# Shaping a minibinder against cyclic pyranopterin monophosphate synthase

The starting design is a 70-residue minibinder with four strands and a helix, and it has no well-defined seat on its target, cyclic pyranopterin monophosphate synthase. All structures and binding effects here come from computation, not from measurement.

Target sequence: MEFTHLNESGRARMVDVGGKDDTNREATARACIKMNRETISMIRDGQMKKGDVLSVAQVGGIMGAKRTSDIIPMCHNIFISGVDIEFKLHEEEIEISAVAKTRGKTGIEMEALTAVSVAALTIYDMCKAVDKGMVISDIMLIKKTGGKSGDYERESI

Starting binder: MEERFYVSARFDGDGITFYVRDERAFRSVARAARLFGDKQSDDYDISFEEEEDDGIYRLKVRFRRKRRRR

Here is the predicted structure of the unmutated complex.
């Protein structure tokens, strides 16, 4: 018996909260970074001096997700079971997607959003010597599942 | 089709395991993680373990908080 909230039903509040099982929760976020065609080619061909841009950006994004509560003042620290990051290279743009996963009672959308944001910033940092005009844009939640308030999915991009 | 680059990370206790299927990408991931370790070395002992099995490269990173110096 963990908590009671009312006289005769005083047992229900904490049992209601504690009686809710952990669920598997996922959130997918997206970001874009626009850059010159030449910069894209250098990334694709592995010609950046600092190393493989996309692999380093994945490390940055994953670590950013882990540190979301250190950066976003109203976010509490939550368990993260995994973060997957994918890049799609277009002619003048890199599309960044992150899927963050947890098992618990709290949503993980801020961790996914932070992951794509820091990945984009890492790409920016690694490429800024050769491309001064890059633009990070379209940081958005794409999908979330497993929460009490229901699922969310963005209709079109 | 456009190229896709994918890294998975899994968290367990005080550690993170990165899974990478490309050796070149793996070397970059490992270098980046070690550079992060250097930046955190005042507060953490950070250990790295690299493994390869069946074409999957794993970097296990564990963070252990240092005791403060007196």
């Amino acid at each position: 018996m963990e908590f009671t909230h009312l006289n005769e039903s005083g047992r229900a509040r904490m049992v209601d909260v504690g009686g809710k099982d952990d669920t598997n929760r996922e959130a997918t976020a997206r970001a874009c970074i626009k850059m010159n065609r030449e910069t894209i080619s250098m990334i694709r061909d592995g010609q950046m001096k600092k190393g493989d841009v996309l692999s380093v950006a994945q490390v940055g994004g994953i670590m950013g997700a882990k540190r979301t509560s250190d950066i976003i003042p109203m976010c509490h620290n939550i368990f993260i079971s995994g973060v997957d990051i994918e890049f799609k290279l277009h002619e003048e743009e890199i599309e960044i997607s992150a899927v963050a996963k947890t098992r618990g009672k709290t949503g993980i959308e801020m961790e996914a959003l932070t992951a794509v944001s820091v990945a984009a910033l890492t790409i920016y940092d690694m490429c800024k010597a050769v491309d001064k005009g890059m633009v990070i844009s379209d940081i958005m939640l794409i999908k979330k599942t497993g929460g009490k308030s229901g699922d969310y999915e963005r209709e079109s991009i | 089709m456009e190229e896709r680059f994918y890294v998975s990370a899994r968290f367990d206790g005080d550690g993170i395991t990165f899974y990478v299927r490309d050796e070149r990408a793996f070397r970059s991931v490992a270098r980046a993680a070690r550079l992060f370790g250097d930046k955190q070395s005042d507060d953490y002992d950070i250990s790295f373990e690299e493994e390869e099995d069946d074409g999957i490269y794993r970097l296990k990173v564990r963070f252990r908080r240092k005791r403060r110096r007196r």

Each variant adds mutations to the running best, initially this design. Mutated positions always belong to the binder.

## E3Q+F18P

E3 lies in the opening loop and F18 in strand 2, neither with an assignable partner. What do glutamine and proline do here? The pair is predicted to be deleterious, and the pose stays uncertain. Proline lacks a backbone NH and may disrupt the strand.

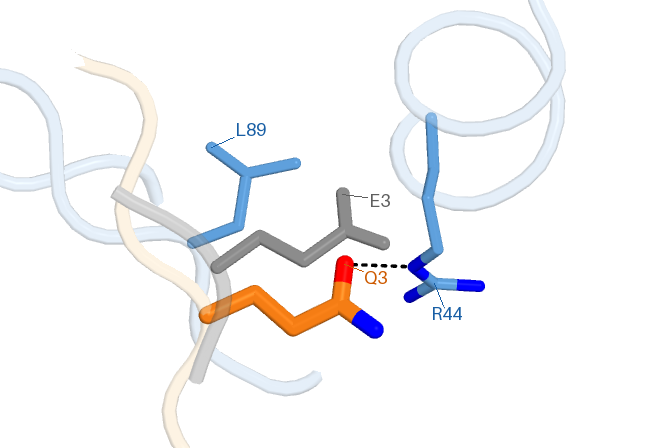
E3Q with target R44 and L89; in close-ups the old side chain is gray, the new one orange and target residues blue. Only one of the repeated predictions is pictured each time, with dashes for its possible hydrogen bonds; some don't hold up in repeat predictions, and the text doesn't count them.

## V7M+V29W

V7 in strand 1 and V29 in the helix also lack reliable contacts. What if both grow? The modelled interaction gets weaker. No dependable pose emerges to explain why.

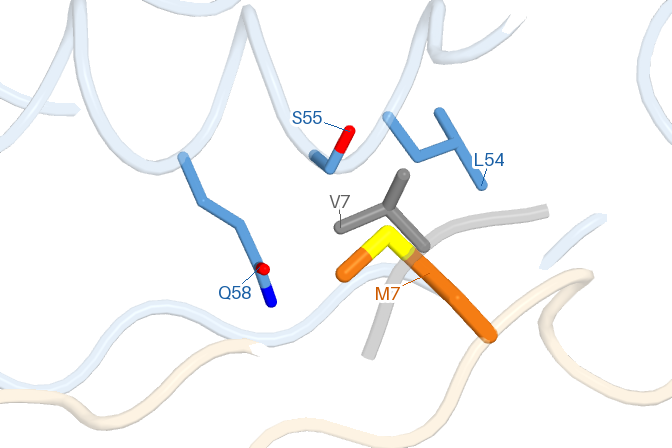
V7M with target L54, S55 and Q58, the old binder overlaid on the new pose.

## I16T+F18Q+S28Q+A32I

With partners still unknown, what comes of making two strand 2 residues polar and enlarging two helix residues? This is predicted to destabilize the complex. Placement remains unresolved, though losing hydrophobic surface could contribute.

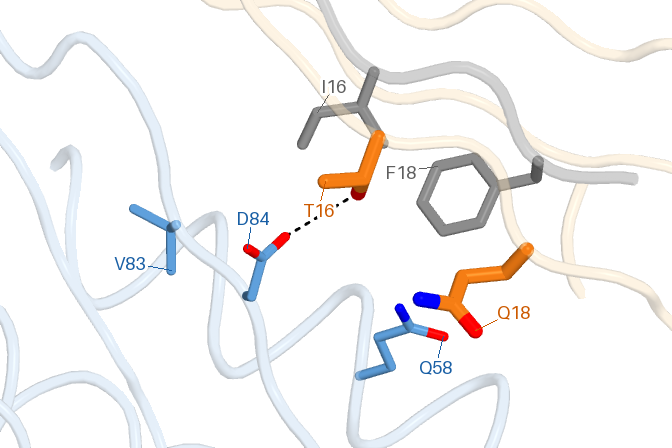
F18Q and I16T with target Q58, V83 and D84, the old binder overlaid on the new pose.

## S8K+F18L+V29Y+A32R

These sites span strands 1 and 2 and the helix, all without established contacts. How do two positive charges, a leucine and a tyrosine fare? Together they are predicted to be deleterious. The binder stays unsettled, and no single mutation can be blamed.

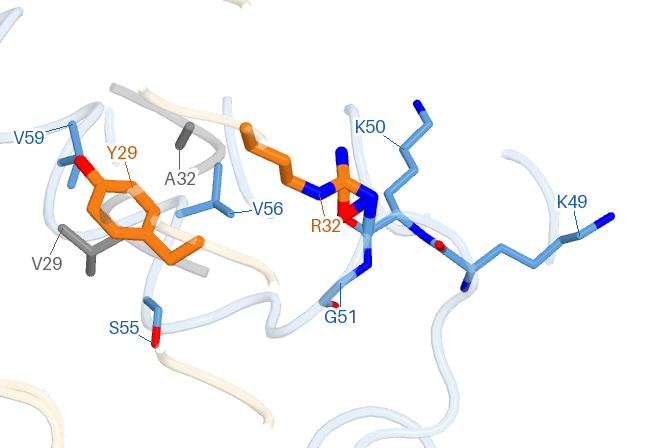
A32R and V29Y with target K50, S55, V56 and V59.

## F18N

F18 has no known partner. What happens when its ring alone gives way to a small amide? The modelled interaction weakens. There are no trustworthy contacts to read, but every replacement so far fits a need for phenylalanine's hydrophobic ring.

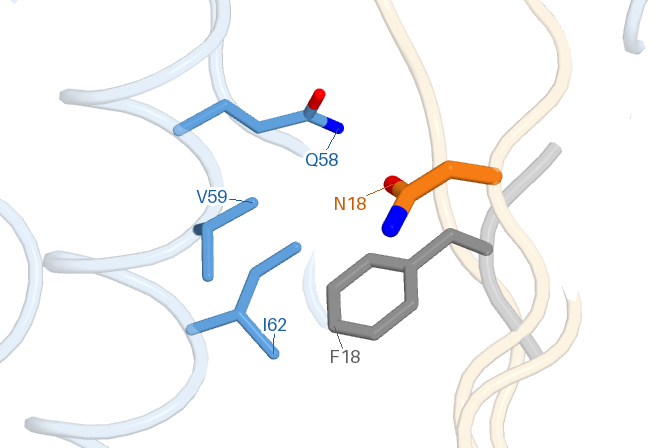
F18N with target Q58, V59 and I62.

## F5V+F63M

Do the rings in strands 1 and 4, likewise without defined partners, matter at this stage? Replacing both is predicted to be neutral, so the starting design stays. With docking still uncertain, this says little about their value in a formed interface.

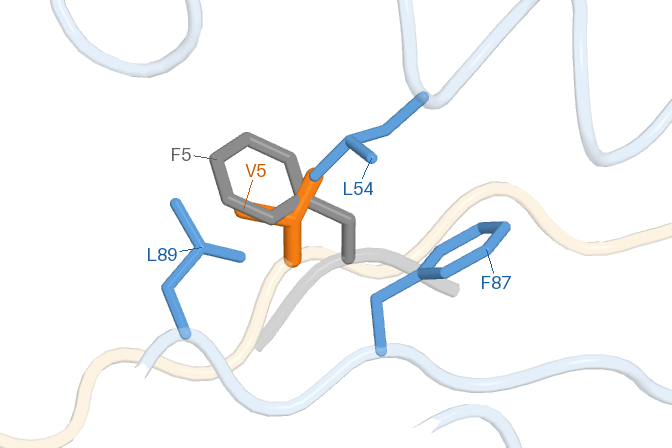
F5V with target L54, F87 and L89.

## R4L

R4 in strand 1 has no dependable contact. What does trading its charge for leucine do? The modelled interaction is about unchanged, the pose remains unclear, and the mutation is dropped.

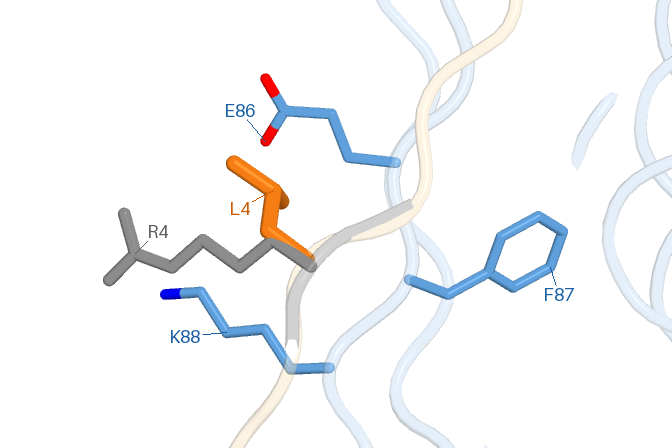
R4L with target E86, F87 and K88.

## E3Y+A9L

Neither E3 in the loop nor A9 in strand 1 can be placed against the target. How is extra bulk received? It is predicted to destabilize the complex. Crowding is conceivable, but no firm pose supports that explanation.

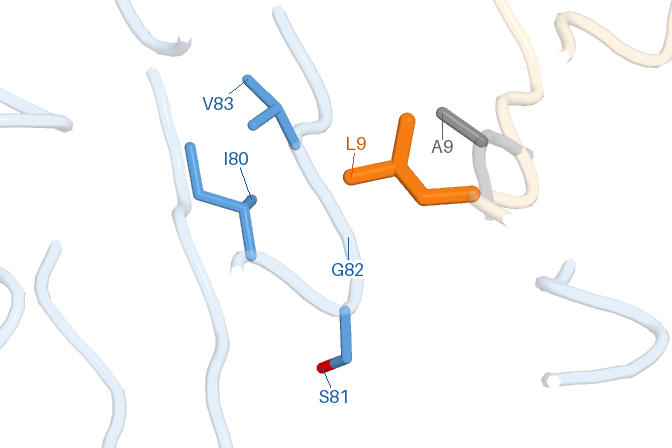
A9L with target I80, S81, G82 and V83, the old binder overlaid on the new pose.

## E3N

What if E3, still without an identifiable partner, becomes a shorter, uncharged asparagine? The mutation is predicted to be beneficial, and this variant becomes the running best. The binder now has a defined pose, yet N3 makes no lasting target contact, so contacts do not explain the gain.

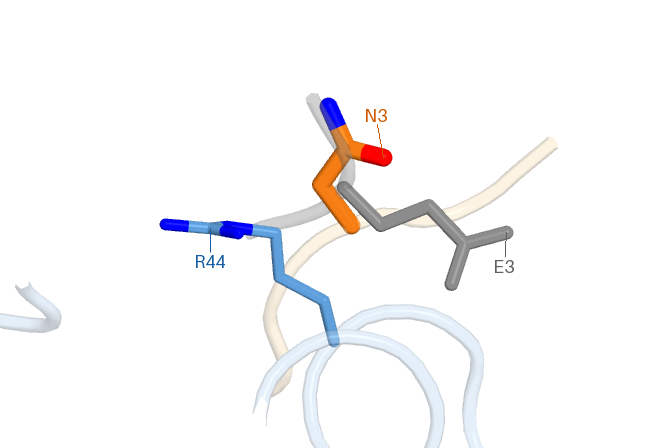
E3N with target R44, the old binder overlaid on the new pose.

## M1Y+D14W+F18I+K39Q

Loop residues M1 and D14 have no regular partners. F18 rests on the target's V59, I62 and M63, while K39 in the helix grazes target R67. What follows from changing all four? The modelled interaction gets much weaker. The defined pose disappears, plausibly through loss of the F18 ring, although the other mutations may contribute.

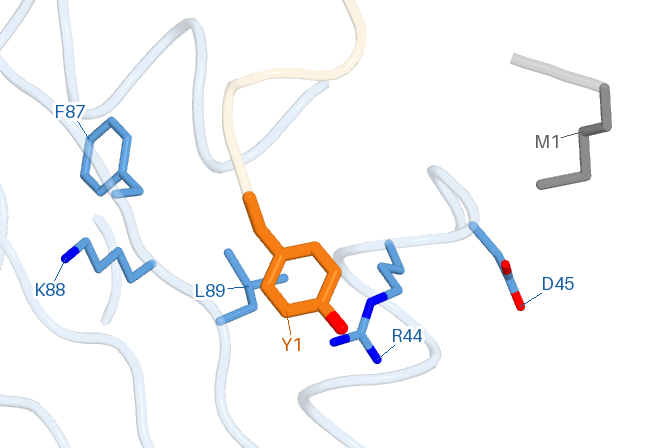
M1Y with target R44, D45, F87, K88 and L89, the variant overlaid on the earlier pose.

## F5L+L35A

F5 lies against target D52 and has a backbone hydrogen bond to target S55; L35 in the helix touches nothing consistently. What does trimming both do? It is predicted to be deleterious. L5 merely brushes the target's S55 and Q58, and A35 stays uninvolved, suggesting that the ring's contacts are missed.

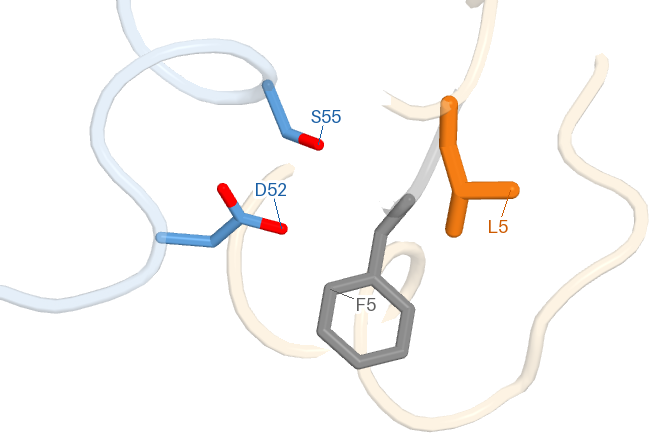
F5L with target D52 and S55.

## N3R+I16V+R31A+A32P

N3 has no persistent contact, I16 skims target I62 and K66, R31 in the helix grazes target K50, and A32 sits on target V56. How does this set fare? It is predicted to destabilize the complex severely. The pose is lost, perhaps because proline distorts the helix, though the useful N3 is also gone.

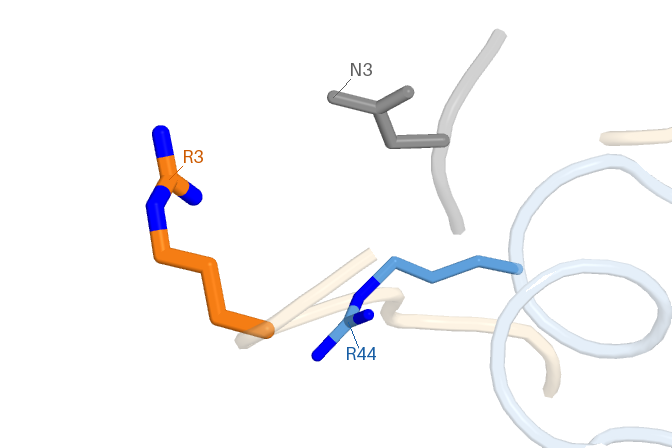
N3R with target R44, the variant overlaid on the earlier pose.

## A32L

What if only A32, resting on target V56, changes, becoming a larger hydrophobe? The modelled interaction becomes far weaker. The binder no longer docks reliably. Leucine suits helices, so lack of room is the likelier cause, consistent with the losing variants that carry isoleucine or arginine here.

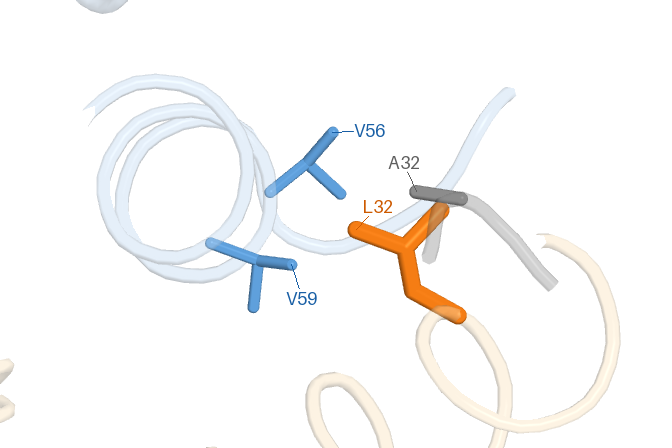
A32L with target V56 and V59.

## A9G+F36Y

A9 touches target I62, and F36 in the helix covers target G60, M63, G64 and R67. What comes of removing a methyl and adding a hydroxyl? The pair is predicted to be strongly beneficial and joins the running best.

The pose shifts. Y36 rests on target M63, while G9 and N3 form backbone-to-backbone hydrogen bonds with target V83 and L89, respectively. The binder's E2 backbone and N3 also bond to target R44, and its F11 leaves target G82 and V83. Glycine may let strand 1 settle along the target's strand edge, but neither mutation is tested alone.

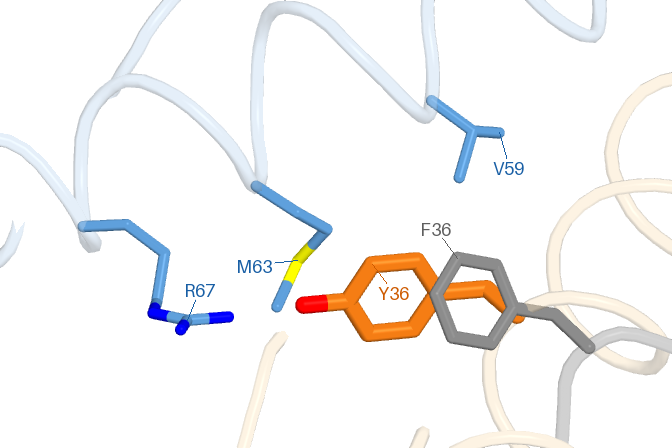
F36Y with target V59, M63 and R67, the old binder overlaid on the new pose.

## Y6F+E51S+Y57W

Y6 in strand 1 contacts target N7, D84 and E86 and hydrogen-bonds to D84. E51 and Y57, in strands 3 and 4, have no stable target contacts. Which way does this trio go? The modelled interaction gets stronger, and all three are carried forward.

F6 still lies on target D84 and E86, without the hydrogen bond. The binder's M1 and V7 gain contacts with target E86 and I62, and its R4 bonds to the backbone of target R44, while its E2 and N3 lose their bonds. The hydroxyl appears dispensable, though the source of the gain is unclear.

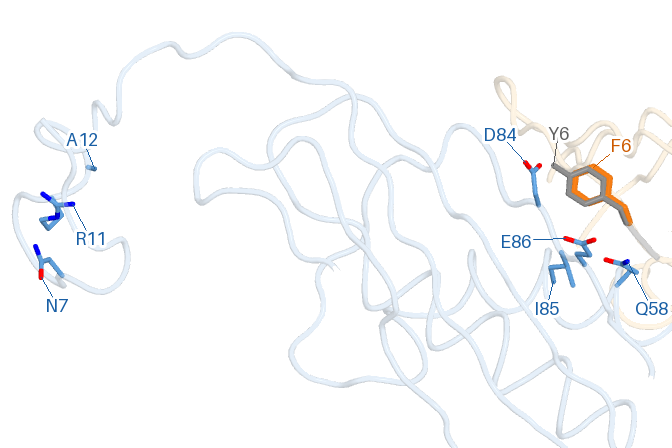
Y6F with target N7, D84 and E86.

## F5L

F5 now nestles among target L54, F87 and L89, with backbone hydrogen bonds to target Q58 and F87. How does leucine fare in this setting? It is predicted to be highly deleterious. L5 keeps only the L54 contact and Q58 bond, and the binder's M1 and R4 lose their new contacts. Leucine probably fills too little of the pocket to hold the strand in place.

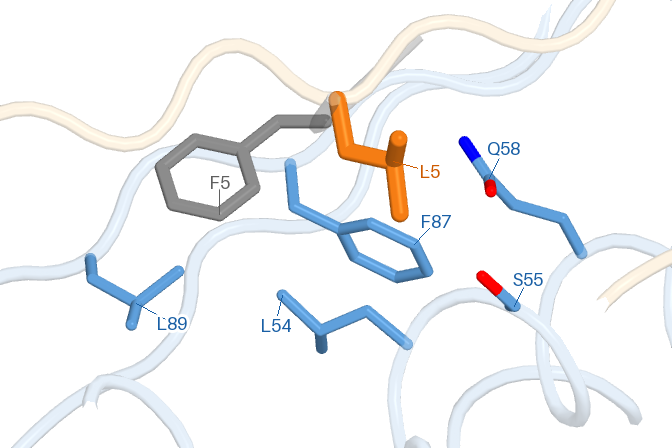
F5L with target L54, Q58, F87 and L89.

## F5W

And what if F5, in that same pocket of target L54, F87 and L89, becomes tryptophan? The mutation is predicted to be neutral, so F5 stays. W5 contacts target R44, L54 and L89 and keeps both backbone bonds, while binder Q40 gains a hydrogen bond to target R67. The pocket apparently accepts a larger ring without rewarding it.

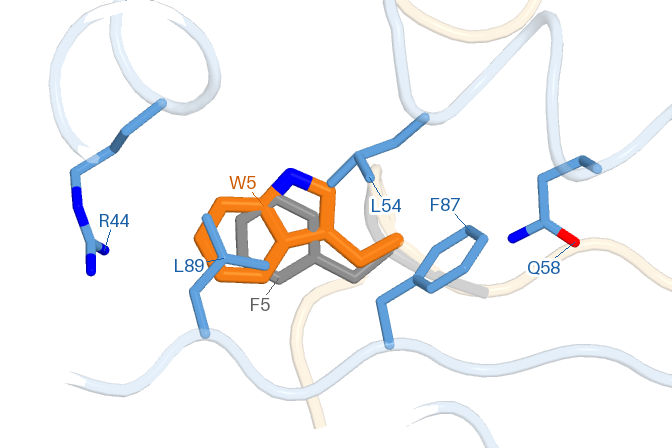
F5W with target R44, L54, Q58, F87 and L89.

## F5Y+R10A+F18Y+F63H

F5 occupies its pocket, R10 in strand 1 brushes target S81 and G82, F18 covers target V59, I62 and M63, and F63 also meets that methionine. What do three more polar rings and an alanine bring? They are predicted to destabilize the complex greatly.

A10 keeps its light contacts, but Y5 loses target L89, and both Y18 and H63 lose target M63. The binder's M1 and R4 again shed contacts. Polar groups may suit these hydrophobic surfaces poorly, though their separate costs are unknown.

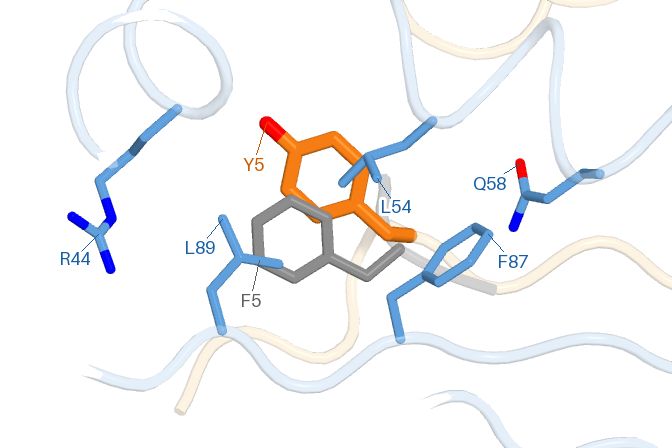
F5Y with target R44, L54, Q58, F87 and L89.

## A25H+V29I+Q40M+I46V

In the helix, A25 grazes target S55 and V29 rests against it. Q40 in the helix and I46 in strand 3 lack steady partners. What results from changing these four? The modelled interaction strengthens, giving a new running best.

H25 hydrogen-bonds to target Q58, and I29 reaches target V59 as well as S55; M40 and V46 remain uninvolved. The binder's M1 moves from target E86 to R44, its E2 and N3 regain their backbone bonds, its R4 releases target R44, and its F18 loses target M63. A closer fit between the helices plausibly explains the gain, but the credit belongs to the set.

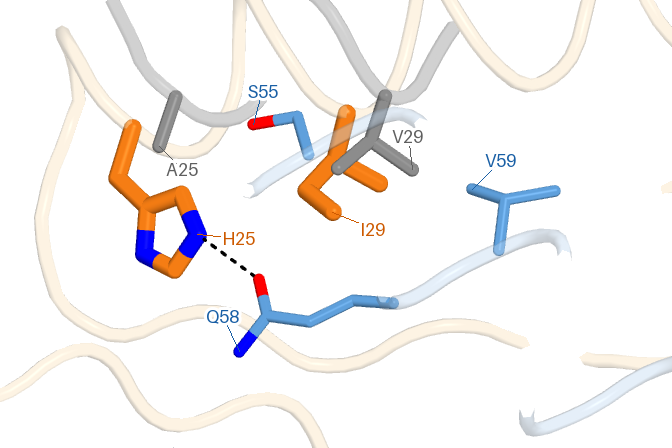
V29I and A25H with target S55, Q58 and V59.

## What this target wants from a binder

The best design overall carries E3N+Y6F+A9G+A25H+V29I+F36Y+Q40M+I46V+E51S+Y57W. Its interface is confidently modelled, and its predicted interaction is far stronger than the starting design's.

Final binder: MENRFFVSGRFDGDGITFYVRDERHFRSIARAARLYGDKMSDDYDVSFEESEDDGIWRLKVRFRRKRRRR

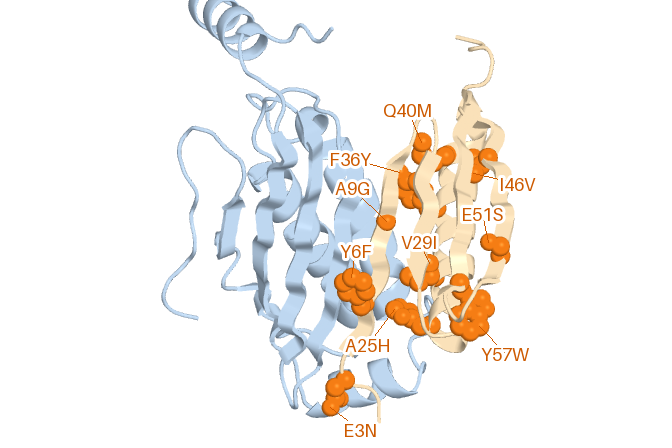
The final complex, with the target pale blue, the binder pale orange and side chains that differ from the start as orange spheres.

The predictions favor a binder that extends the target's sheet. Binder N3, F5, V7, G9 and F11 pair their backbones with target L89, F87, I85, V83 and S81, respectively. Between them, binder R4 and R10 form salt bridges with target E86 and D84, although each also lies near a target lysine, and binder S8 hydrogen-bonds to D84.

They also favor hydrophobic rings: phenylalanine or tryptophan at binder position 5, against target L54 and L89, and binder F11, F18, Y36 and F63 around the target's helical patch of V59, I62 and M63. On the binder's helix, they favor a small alanine at 32. Histidine at 25 and isoleucine at 29 fit well, but like G9 and Y36 they are supported only in combination.

The predictions argue against leucine at 5, replacing F18, bulk or proline at 32, and making several interface rings more polar at once.